# Side-chain swaps in a minibinder against a fungal cupin domain

The binder covers a surface formed mainly by β-strands, where aromatic side chains lie among charged ones. This surface belongs to a Cupin 2 conserved barrel domain-containing protein from leotiomyceta. All structures and binding changes described here are computed, and none is confirmed by measurement.

Target sequence: MGQDPEREVRSWGFSRVFKWKDHAGAYYPPHHLTTHLILQGELTITYPDDPTPTKETFKTGSRLDVAANRRHEVWIGNEGCTYVIGE

Starting binder, 82 residues: GVTITVIRDPSNTLSPLDIARRVQDAIEELGFSSESYVFVVRGSGRILTVELDDERAEALRDRLRERILRRLRGVRVTVTPN

Modelled complex:
């Protein structure tokens, strides 16, 4: 079960999944609703539209959901980050 | 296996995920499973690569390129053995 992360994300109700690898650095990801299952590395997310800034870091095994139309910025650690995206 | 490289022309404003959806549709039309490939984003999203690890992929390089170009305009696509 834990060896097939695409199946796991589909089991959460997402019909389209992507295995995705990002390189180190700051970038602005797509703004659509997505779930993310972290497979390797770390991902830090901020929400610039929030009245009180938040900053959360997600590690291997974590699930991160970003609501539809919620603008966010993603920061990738020095070793990159591999994750499954569900939409 | 193959590496598929998709490079956006400057006039193409699609997001990396928009491009990935169309590339994924092309790959899966040819019968490859979602577990056999991974998307890698480079160059501020101008370059999207796919590492497709499947023994049938080299024989289908021209079909992969053709199917992707049917779904995307304003891009350059190469498919190379890996």
């Amino acid at each position: 079960m834990g060896q097939d992360p695409e199946r796991e994300v589909r089991s959460w109700g997402f019909s389209r999944v992507f295995k995705w690898k990002d390189h180190a650095g700051a970038y602005y990801p797509p703004h659509h609703l997505t779930t993310h299952l972290i497979l390797q590395g770390e991902l830090t997310i901020t929400y610039p539209d929030d009245p009180t800034p938040t900053k959360e870091t997600f590690k291997t095994g974590s699930r991160l959901d970003v609501a539809a139309n919620r603008r966010h910025e993603v920061w990738i650690g020095n070793e990159g980050c591999t994750y499954v995206i569900g939409e | 296996g193959v590496t598929i490289t998709v490079i956006r022309d400057p006039s193409n404003t699609l997001s990396p995920l928009d491009i990935a959806r169309r590339v994924q549709d092309a790959i899966e039309e040819l019968g490859f499973s979602s577990e056999s490939y991974v998307f890698v984003v480079r160059g501020s999203g101008r370059i999207l690569t796919v590492e497709l690890d499947d023994e049938r992929a080299e024989a289908l390089r021209d079909r992969l390129r053709e199917r992707i170009l049917r779904r995307l305009r304003g891009v350059r696509v190469t498919v190379t053995p890996n």

In the starting model, the binder's first helix lies across target Arg16, Phe18 and Trp20, while its second strand pairs with the target backbone at Lys19 and Lys21. Each variant is built on, and compared with, the best design so far. Swaps always refer to the binder.

## p.Arg21Lys and p.Gln24Asp

The thing to know about p.Arg21Lys with p.Gln24Asp is that the pair is predicted to weaken the interaction. In the starting helix, Arg21 forms a salt bridge with target Glu87, and Gln24 hydrogen-bonds to target Arg16 and the Val17 backbone. The variant cannot be placed reliably, so its contacts are unknown.

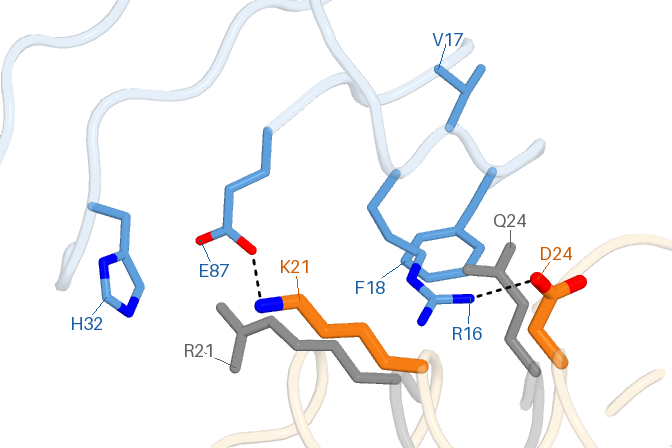
Swaps p.Arg21Lys and p.Gln24Asp near target Arg16, Val17 and Glu87, with old side chains gray, new ones orange and target residues blue. The close-ups each come from a single predicted structure, whose polar contacts are dashed; only those that persist from model to model count as bonds in the text.

## p.Gln24Trp and p.Glu35Gln

In the event of p.Gln24Trp and p.Glu35Gln, affinity will probably decrease. Trp24 keeps the bond to the target's Val17 backbone but only rests against Arg16, where glutamine hydrogen-bonded. In a loop, Gln35 replaces a like-charge approach to target Asp4 with a hydrogen bond. Binder Arg21 and Val41 each lose a backbone bond, suggesting that the bulky indole disturbs the fit.

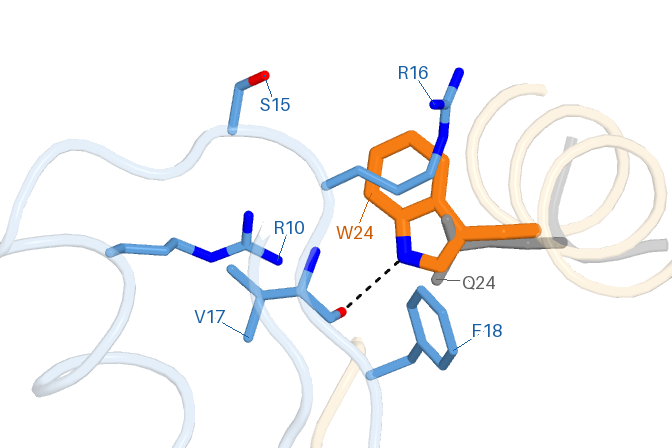
Swap p.Gln24Trp beside target Arg16, Val17 and Phe18.

## p.Glu35Ala

If p.Glu35Ala is introduced, predicted binding stays about the same. Alanine removes the negative charge near target Asp4 and only grazes target Glu6 and Lys19, so that repulsion seems to cost little. The starting design is retained.

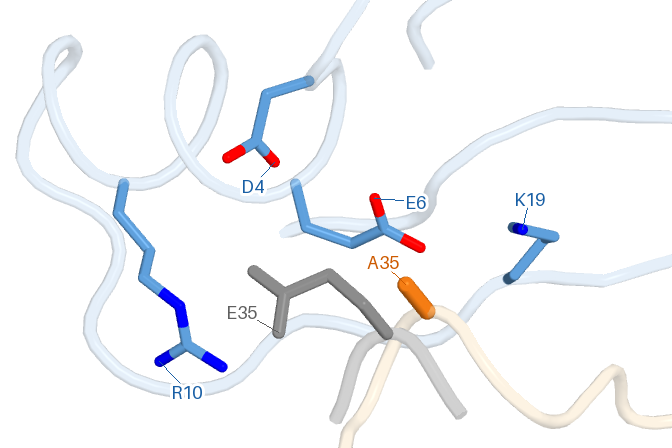
Swap p.Glu35Ala near target Asp4, Glu6 and Lys19.

## p.Arg21Met and p.Phe39His

The point about p.Arg21Met with p.Phe39His is that they are expected to weaken the interaction greatly. No dependable complex emerges. Methionine cannot form a salt bridge with target Glu87, and histidine is smaller and more polar than the strand's Phe39, which lies against target Phe18 and Trp20. Either change could be responsible.

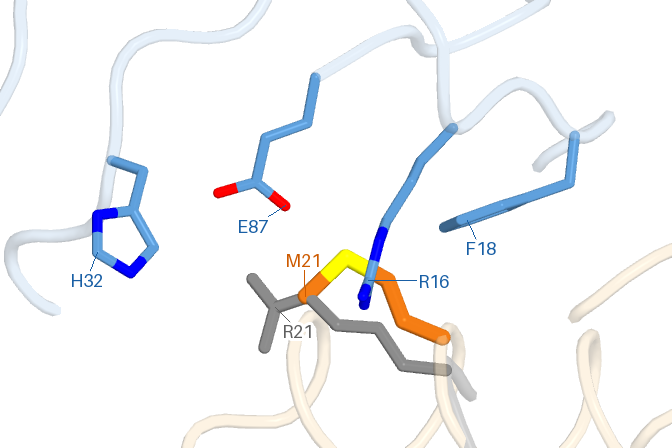
Swap p.Arg21Met near target Arg16, Phe18 and Glu87.

## p.Pro16Val, p.Val38Leu and p.Arg42Met

With p.Pro16Val, p.Val38Leu and p.Arg42Met, affinity will probably increase. Helix residue Val16 still touches target Trp20, and loop residue Met42 still touches target His23. On the strand, the longer Leu38 adds target Lys21 to its contacts with Lys19 and Trp20. That extra packing may help, although no swap is isolated. All three are carried forward.

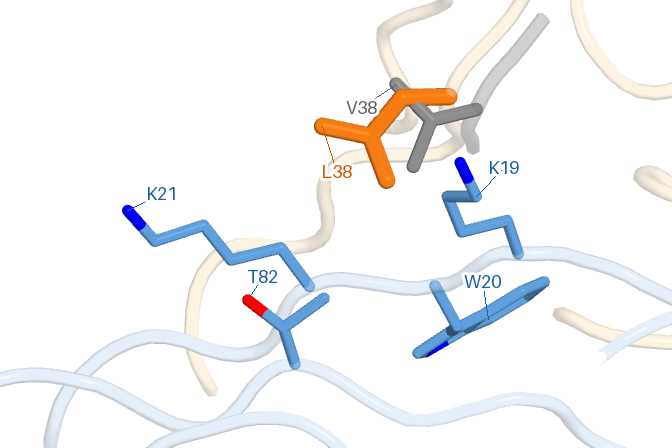
Swap p.Val38Leu beside target Lys19, Trp20 and Lys21.

## p.Leu17Glu and p.Phe39Tyr

If p.Leu17Glu and p.Phe39Tyr are introduced, binding is predicted to weaken sharply. The model gives no trustworthy placement. Helix residue Leu17 and strand residue Phe39 both cover target Phe18 and Trp20, so adding a charge and a hydroxyl plausibly penalizes a nonpolar contact.

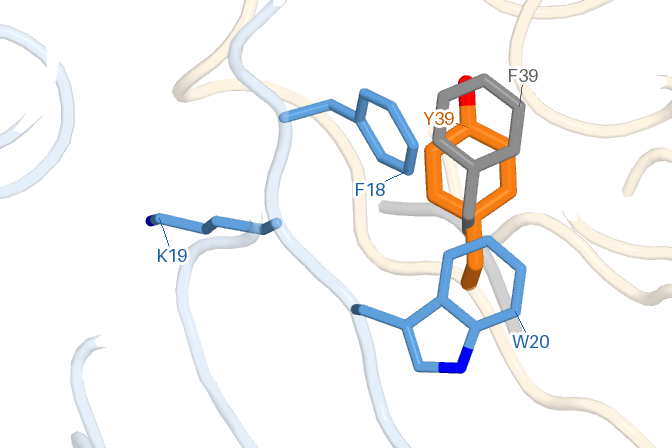
Swap p.Phe39Tyr near target Phe18, Lys19 and Trp20.

## p.Val41Arg

What matters about p.Val41Arg is that it strengthens the modelled interaction. Arginine keeps valine's contact with target Trp20 and its backbone bonds to Lys21 and His23. It also reaches target Tyr27, forms a salt bridge with Asp22 and hydrogen-bonds to Tyr83. A long, positively tipped side chain appears to suit this aromatic and acidic patch, and the swap is kept.

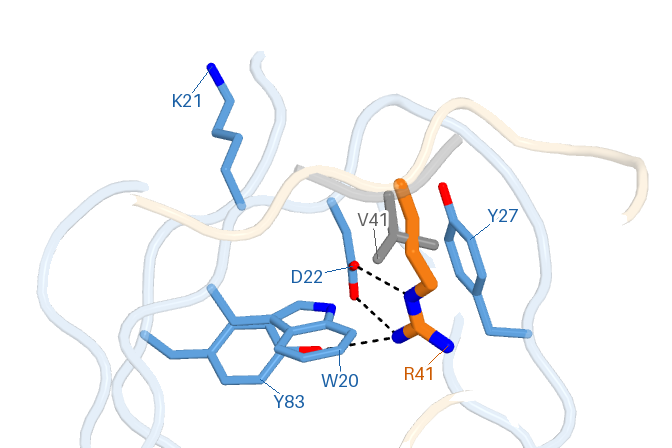
Swap p.Val41Arg among target Trp20, Asp22, Tyr27 and Tyr83.

## p.Leu17Lys, p.Asp25Ile and p.Arg41Lys

In the event of p.Leu17Lys, p.Asp25Ile and p.Arg41Lys, affinity is likely to fall. Lys17 gains a salt bridge with target Glu87 but leaves Pro30. On the helix, Ile25 gives up the salt bridge with target Arg16, which binder Asp18 now supplies, and binder Arg21 also leaves that residue. Lys41 retains only its Trp20 contact on the target. The losses apparently outweigh the new charge pairs.

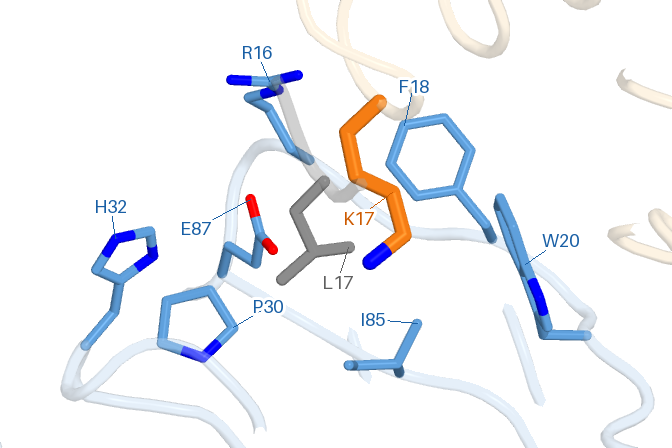
Swap p.Leu17Lys near target Phe18, Trp20, Pro30 and Glu87.

## p.Arg41Ala

If p.Arg41Ala is introduced, computed binding weakens. Alanine still touches target Trp20 and pairs with the Lys21 backbone, but loses Asp22, Tyr27, Tyr83 and the His23 backbone bond. This single swap supports the inference that arginine's reach matters.

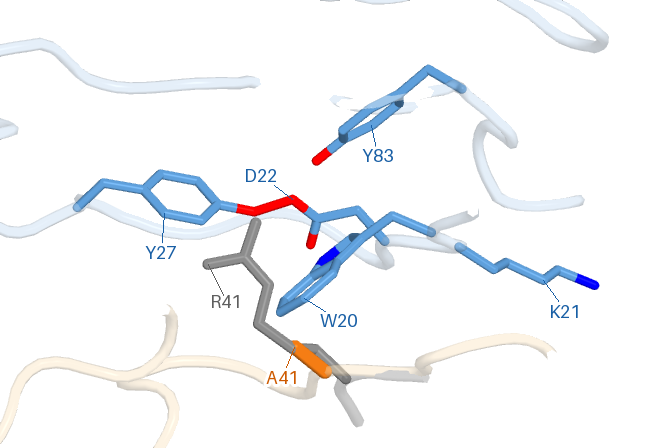
Swap p.Arg41Ala near target Trp20, Asp22 and Tyr27.

## p.Ala20Val

The thing to know about p.Ala20Val is that it leaves the predicted interaction essentially alone. Both residues sit on the helix against target Phe18 and Trp20. Binder Ser34 and Glu35 gain hydrogen bonds while Leu17, Arg21 and Arg41 each shed a contact, perhaps an even trade. Alanine stays.

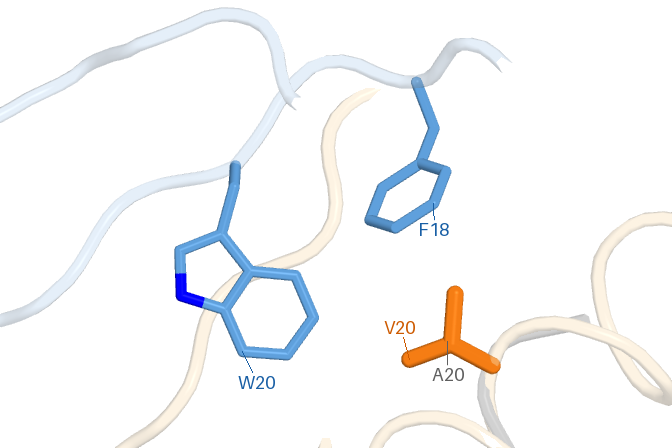
Swap p.Ala20Val against target Phe18 and Trp20.

## p.Leu17Phe and p.Met42His

Given p.Leu17Phe and p.Met42His, affinity will probably increase substantially. Phe17 keeps target Trp20 and Pro30 and exchanges Phe18 for Ile85, while His42 only brushes target His23. Binder Ser34 gains a hydrogen bond to target Arg10 and binder Val40 meets His23, although Arg41 loses its bonds to target His23 and Tyr83. Better filling of a nonpolar patch by the ring is a plausible cause, but is not tested alone. Both swaps join the best design so far.

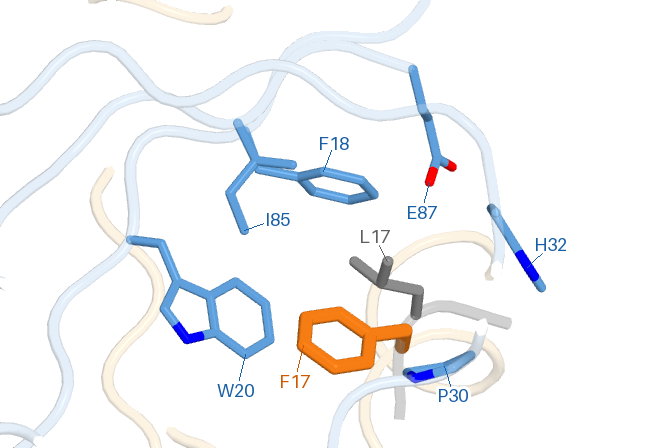
Swap p.Leu17Phe among target Trp20, Pro30 and Ile85.

## p.Glu28Gln, p.Ser34Tyr and p.Phe39Tyr

If p.Glu28Gln, p.Ser34Tyr and p.Phe39Tyr are introduced, binding is expected to weaken. Helix position 28 has no lasting contact either way. In the loop, Tyr34 leans on target Arg10 in place of serine's hydrogen bond. Tyr39 preserves phenylalanine's contacts, but neighboring Leu38 loses target Trp20. Either lost contact may contribute.

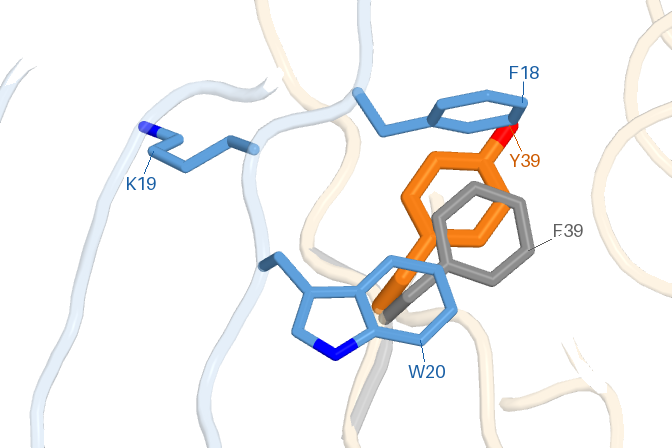
Swap p.Phe39Tyr beside target Phe18, Lys19 and Trp20.

## p.Glu35Arg and p.Phe39Tyr

The point about p.Glu35Arg with p.Phe39Tyr is that they greatly weaken the predicted interaction. Both positions keep their contacts, and binder Arg41 loses its backbone bond to target Lys21. This hardly explains so large a drop. Every variant containing Tyr39 fares worse, which casts suspicion on the hydroxyl, though it always has companion swaps.

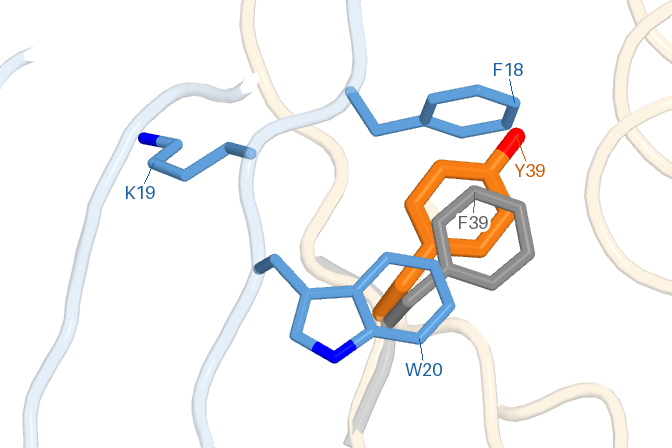
Swap p.Phe39Tyr next to target Phe18, Lys19 and Trp20.

## p.Arg21Lys, p.Tyr37Arg and p.Leu38Phe

In the event of p.Arg21Lys, p.Tyr37Arg and p.Leu38Phe, affinity will probably drop steeply. As with the earlier Lys21 variant, the binder finds no convincing position. Lysine may fail to reproduce arginine's contacts. Alternatively, Arg37 could repel target Lys19, which Tyr37 skims, or Phe38 could crowd the paired strands.

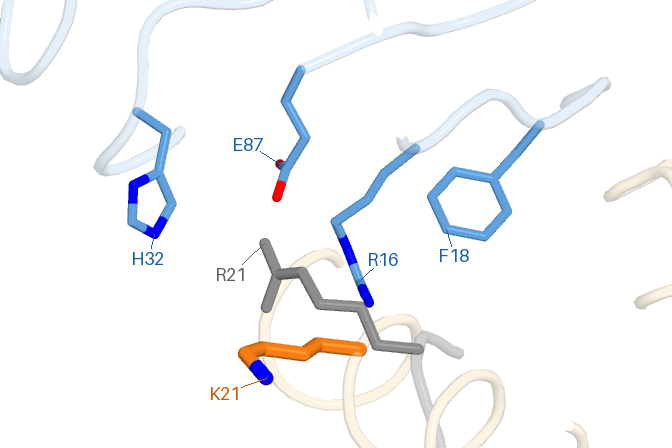
Swap p.Arg21Lys near target Arg16, Phe18 and Glu87.

## p.Arg21Ser, p.Leu38Glu and p.Arg41Pro

If p.Arg21Ser, p.Leu38Glu and p.Arg41Pro are introduced, modelled binding becomes much weaker. Ser21 keeps only target Phe18, and Glu38 only target Lys19. Pro41 touches target Trp20 and Tyr28 but loses the Asp22 salt bridge and, lacking an amide hydrogen, the Lys21 backbone bond. Binder Gln24 and Asp25 also lose their bonds to target Arg16. The damage appears to span both helix and strand.

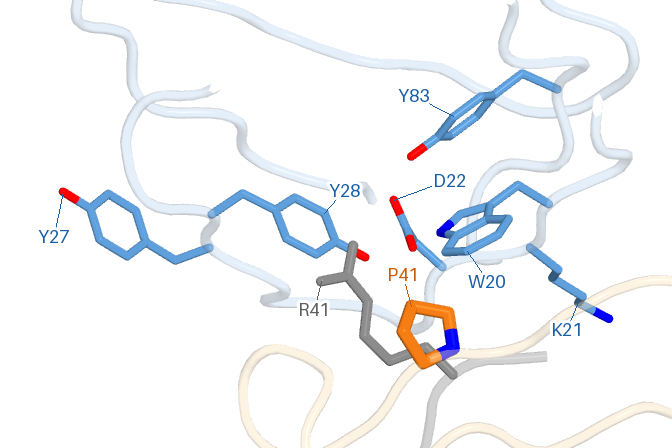
Swap p.Arg41Pro near target Trp20, Lys21, Asp22 and Tyr28.

## p.Arg21Ile

What matters about p.Arg21Ile is that it is predicted to weaken the interaction. Isoleucine still lies against target Arg16 and Phe18, but the Glu87 salt bridge and the backbone hydrogen bond with Arg16 disappear. These polar contacts seem worth more than relief of the like-charge approach to target Arg16.

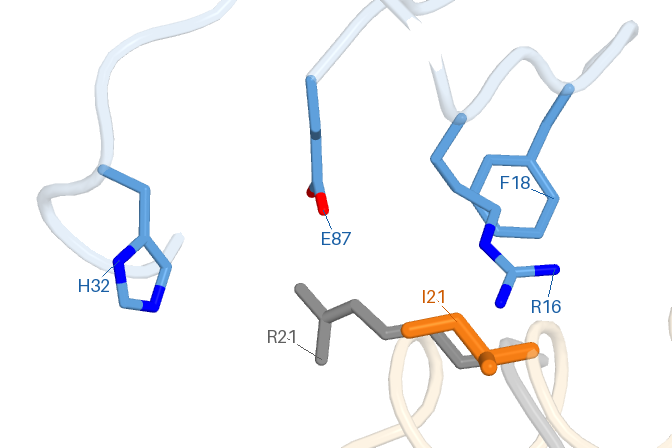
Swap p.Arg21Ile near target Arg16, Phe18 and Glu87.

## p.Tyr37Met and p.Leu48Ile

With p.Tyr37Met and p.Leu48Ile, affinity will probably decrease. Met37, like tyrosine, scarcely reaches target Lys19. On the third strand, Ile48 loses leucine's contact with target Trp20, perhaps because it branches closer to the backbone. Binder Arg21 and Arg41 lose backbone bonds, and a new salt bridge from binder Glu35 to target Arg10 does not appear to compensate.

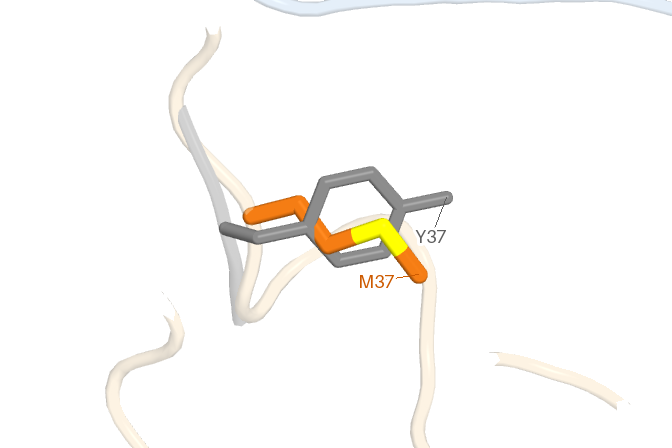
Swap p.Tyr37Met, with no target residue near enough to be drawn.

## p.Glu35Gly

If p.Glu35Gly is introduced, expected binding is about unchanged. Glycine, like glutamate, makes only glancing contact with target Glu6 and Lys19. As with alanine, removing this loop side chain seems to matter little, and the swap is not kept.

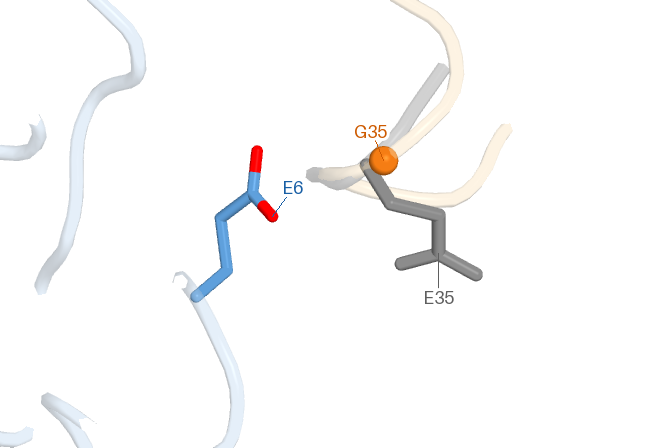
Swap p.Glu35Gly near target Glu6.

## The resulting design and what the target favors

The best design overall carries p.Pro16Val, p.Leu17Phe, p.Val38Leu, p.Val41Arg and p.Arg42His, the last by way of methionine. Its interface is modelled with confidence, and it is predicted to bind far better than the starting design.

Final binder: GVTITVIRDPSNTLSVFDIARRVQDAIEELGFSSESYLFVRHGSGRILTVELDDERAEALRDRLRERILRRLRGVRVTVTPN

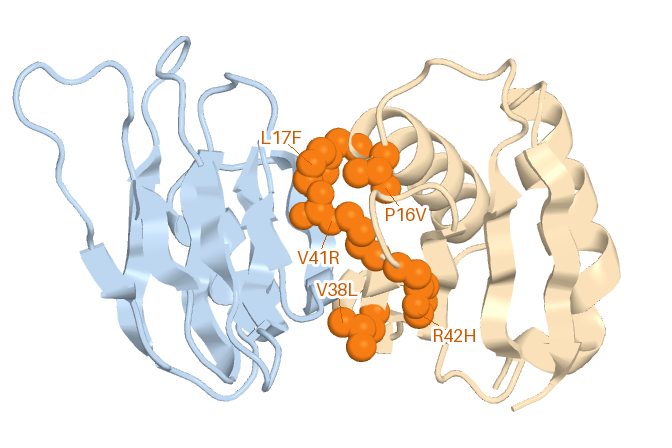
The final complex, with the target pale blue, the binder pale orange and side chains that differ from the start as orange spheres.

The predictions favor nonpolar cover for target Phe18 and Trp20, supplied by binder Val16, Phe17, Ala20, Leu38, Phe39 and Leu48, with the ring at 17 extending to target Pro30 and Ile85. They also favor intact backbone pairing from binder positions 39 and 41 to target Lys19 and Lys21.

Around this core, the clearest preferences are for arginine at 21, facing target Glu87, and at 41, facing target Asp22 and Tyr27. Binder Gln24 and Asp25 complement target Arg16. Position 20 tolerates valine, and position 35 tolerates alanine or glycine.

The predictions argue against replacing either arginine. On evidence from combined swaps only, they also disfavor charge at 17 or 38, polar rings at 39, tryptophan or aspartate at 24, proline at 41 and isoleucine at 48.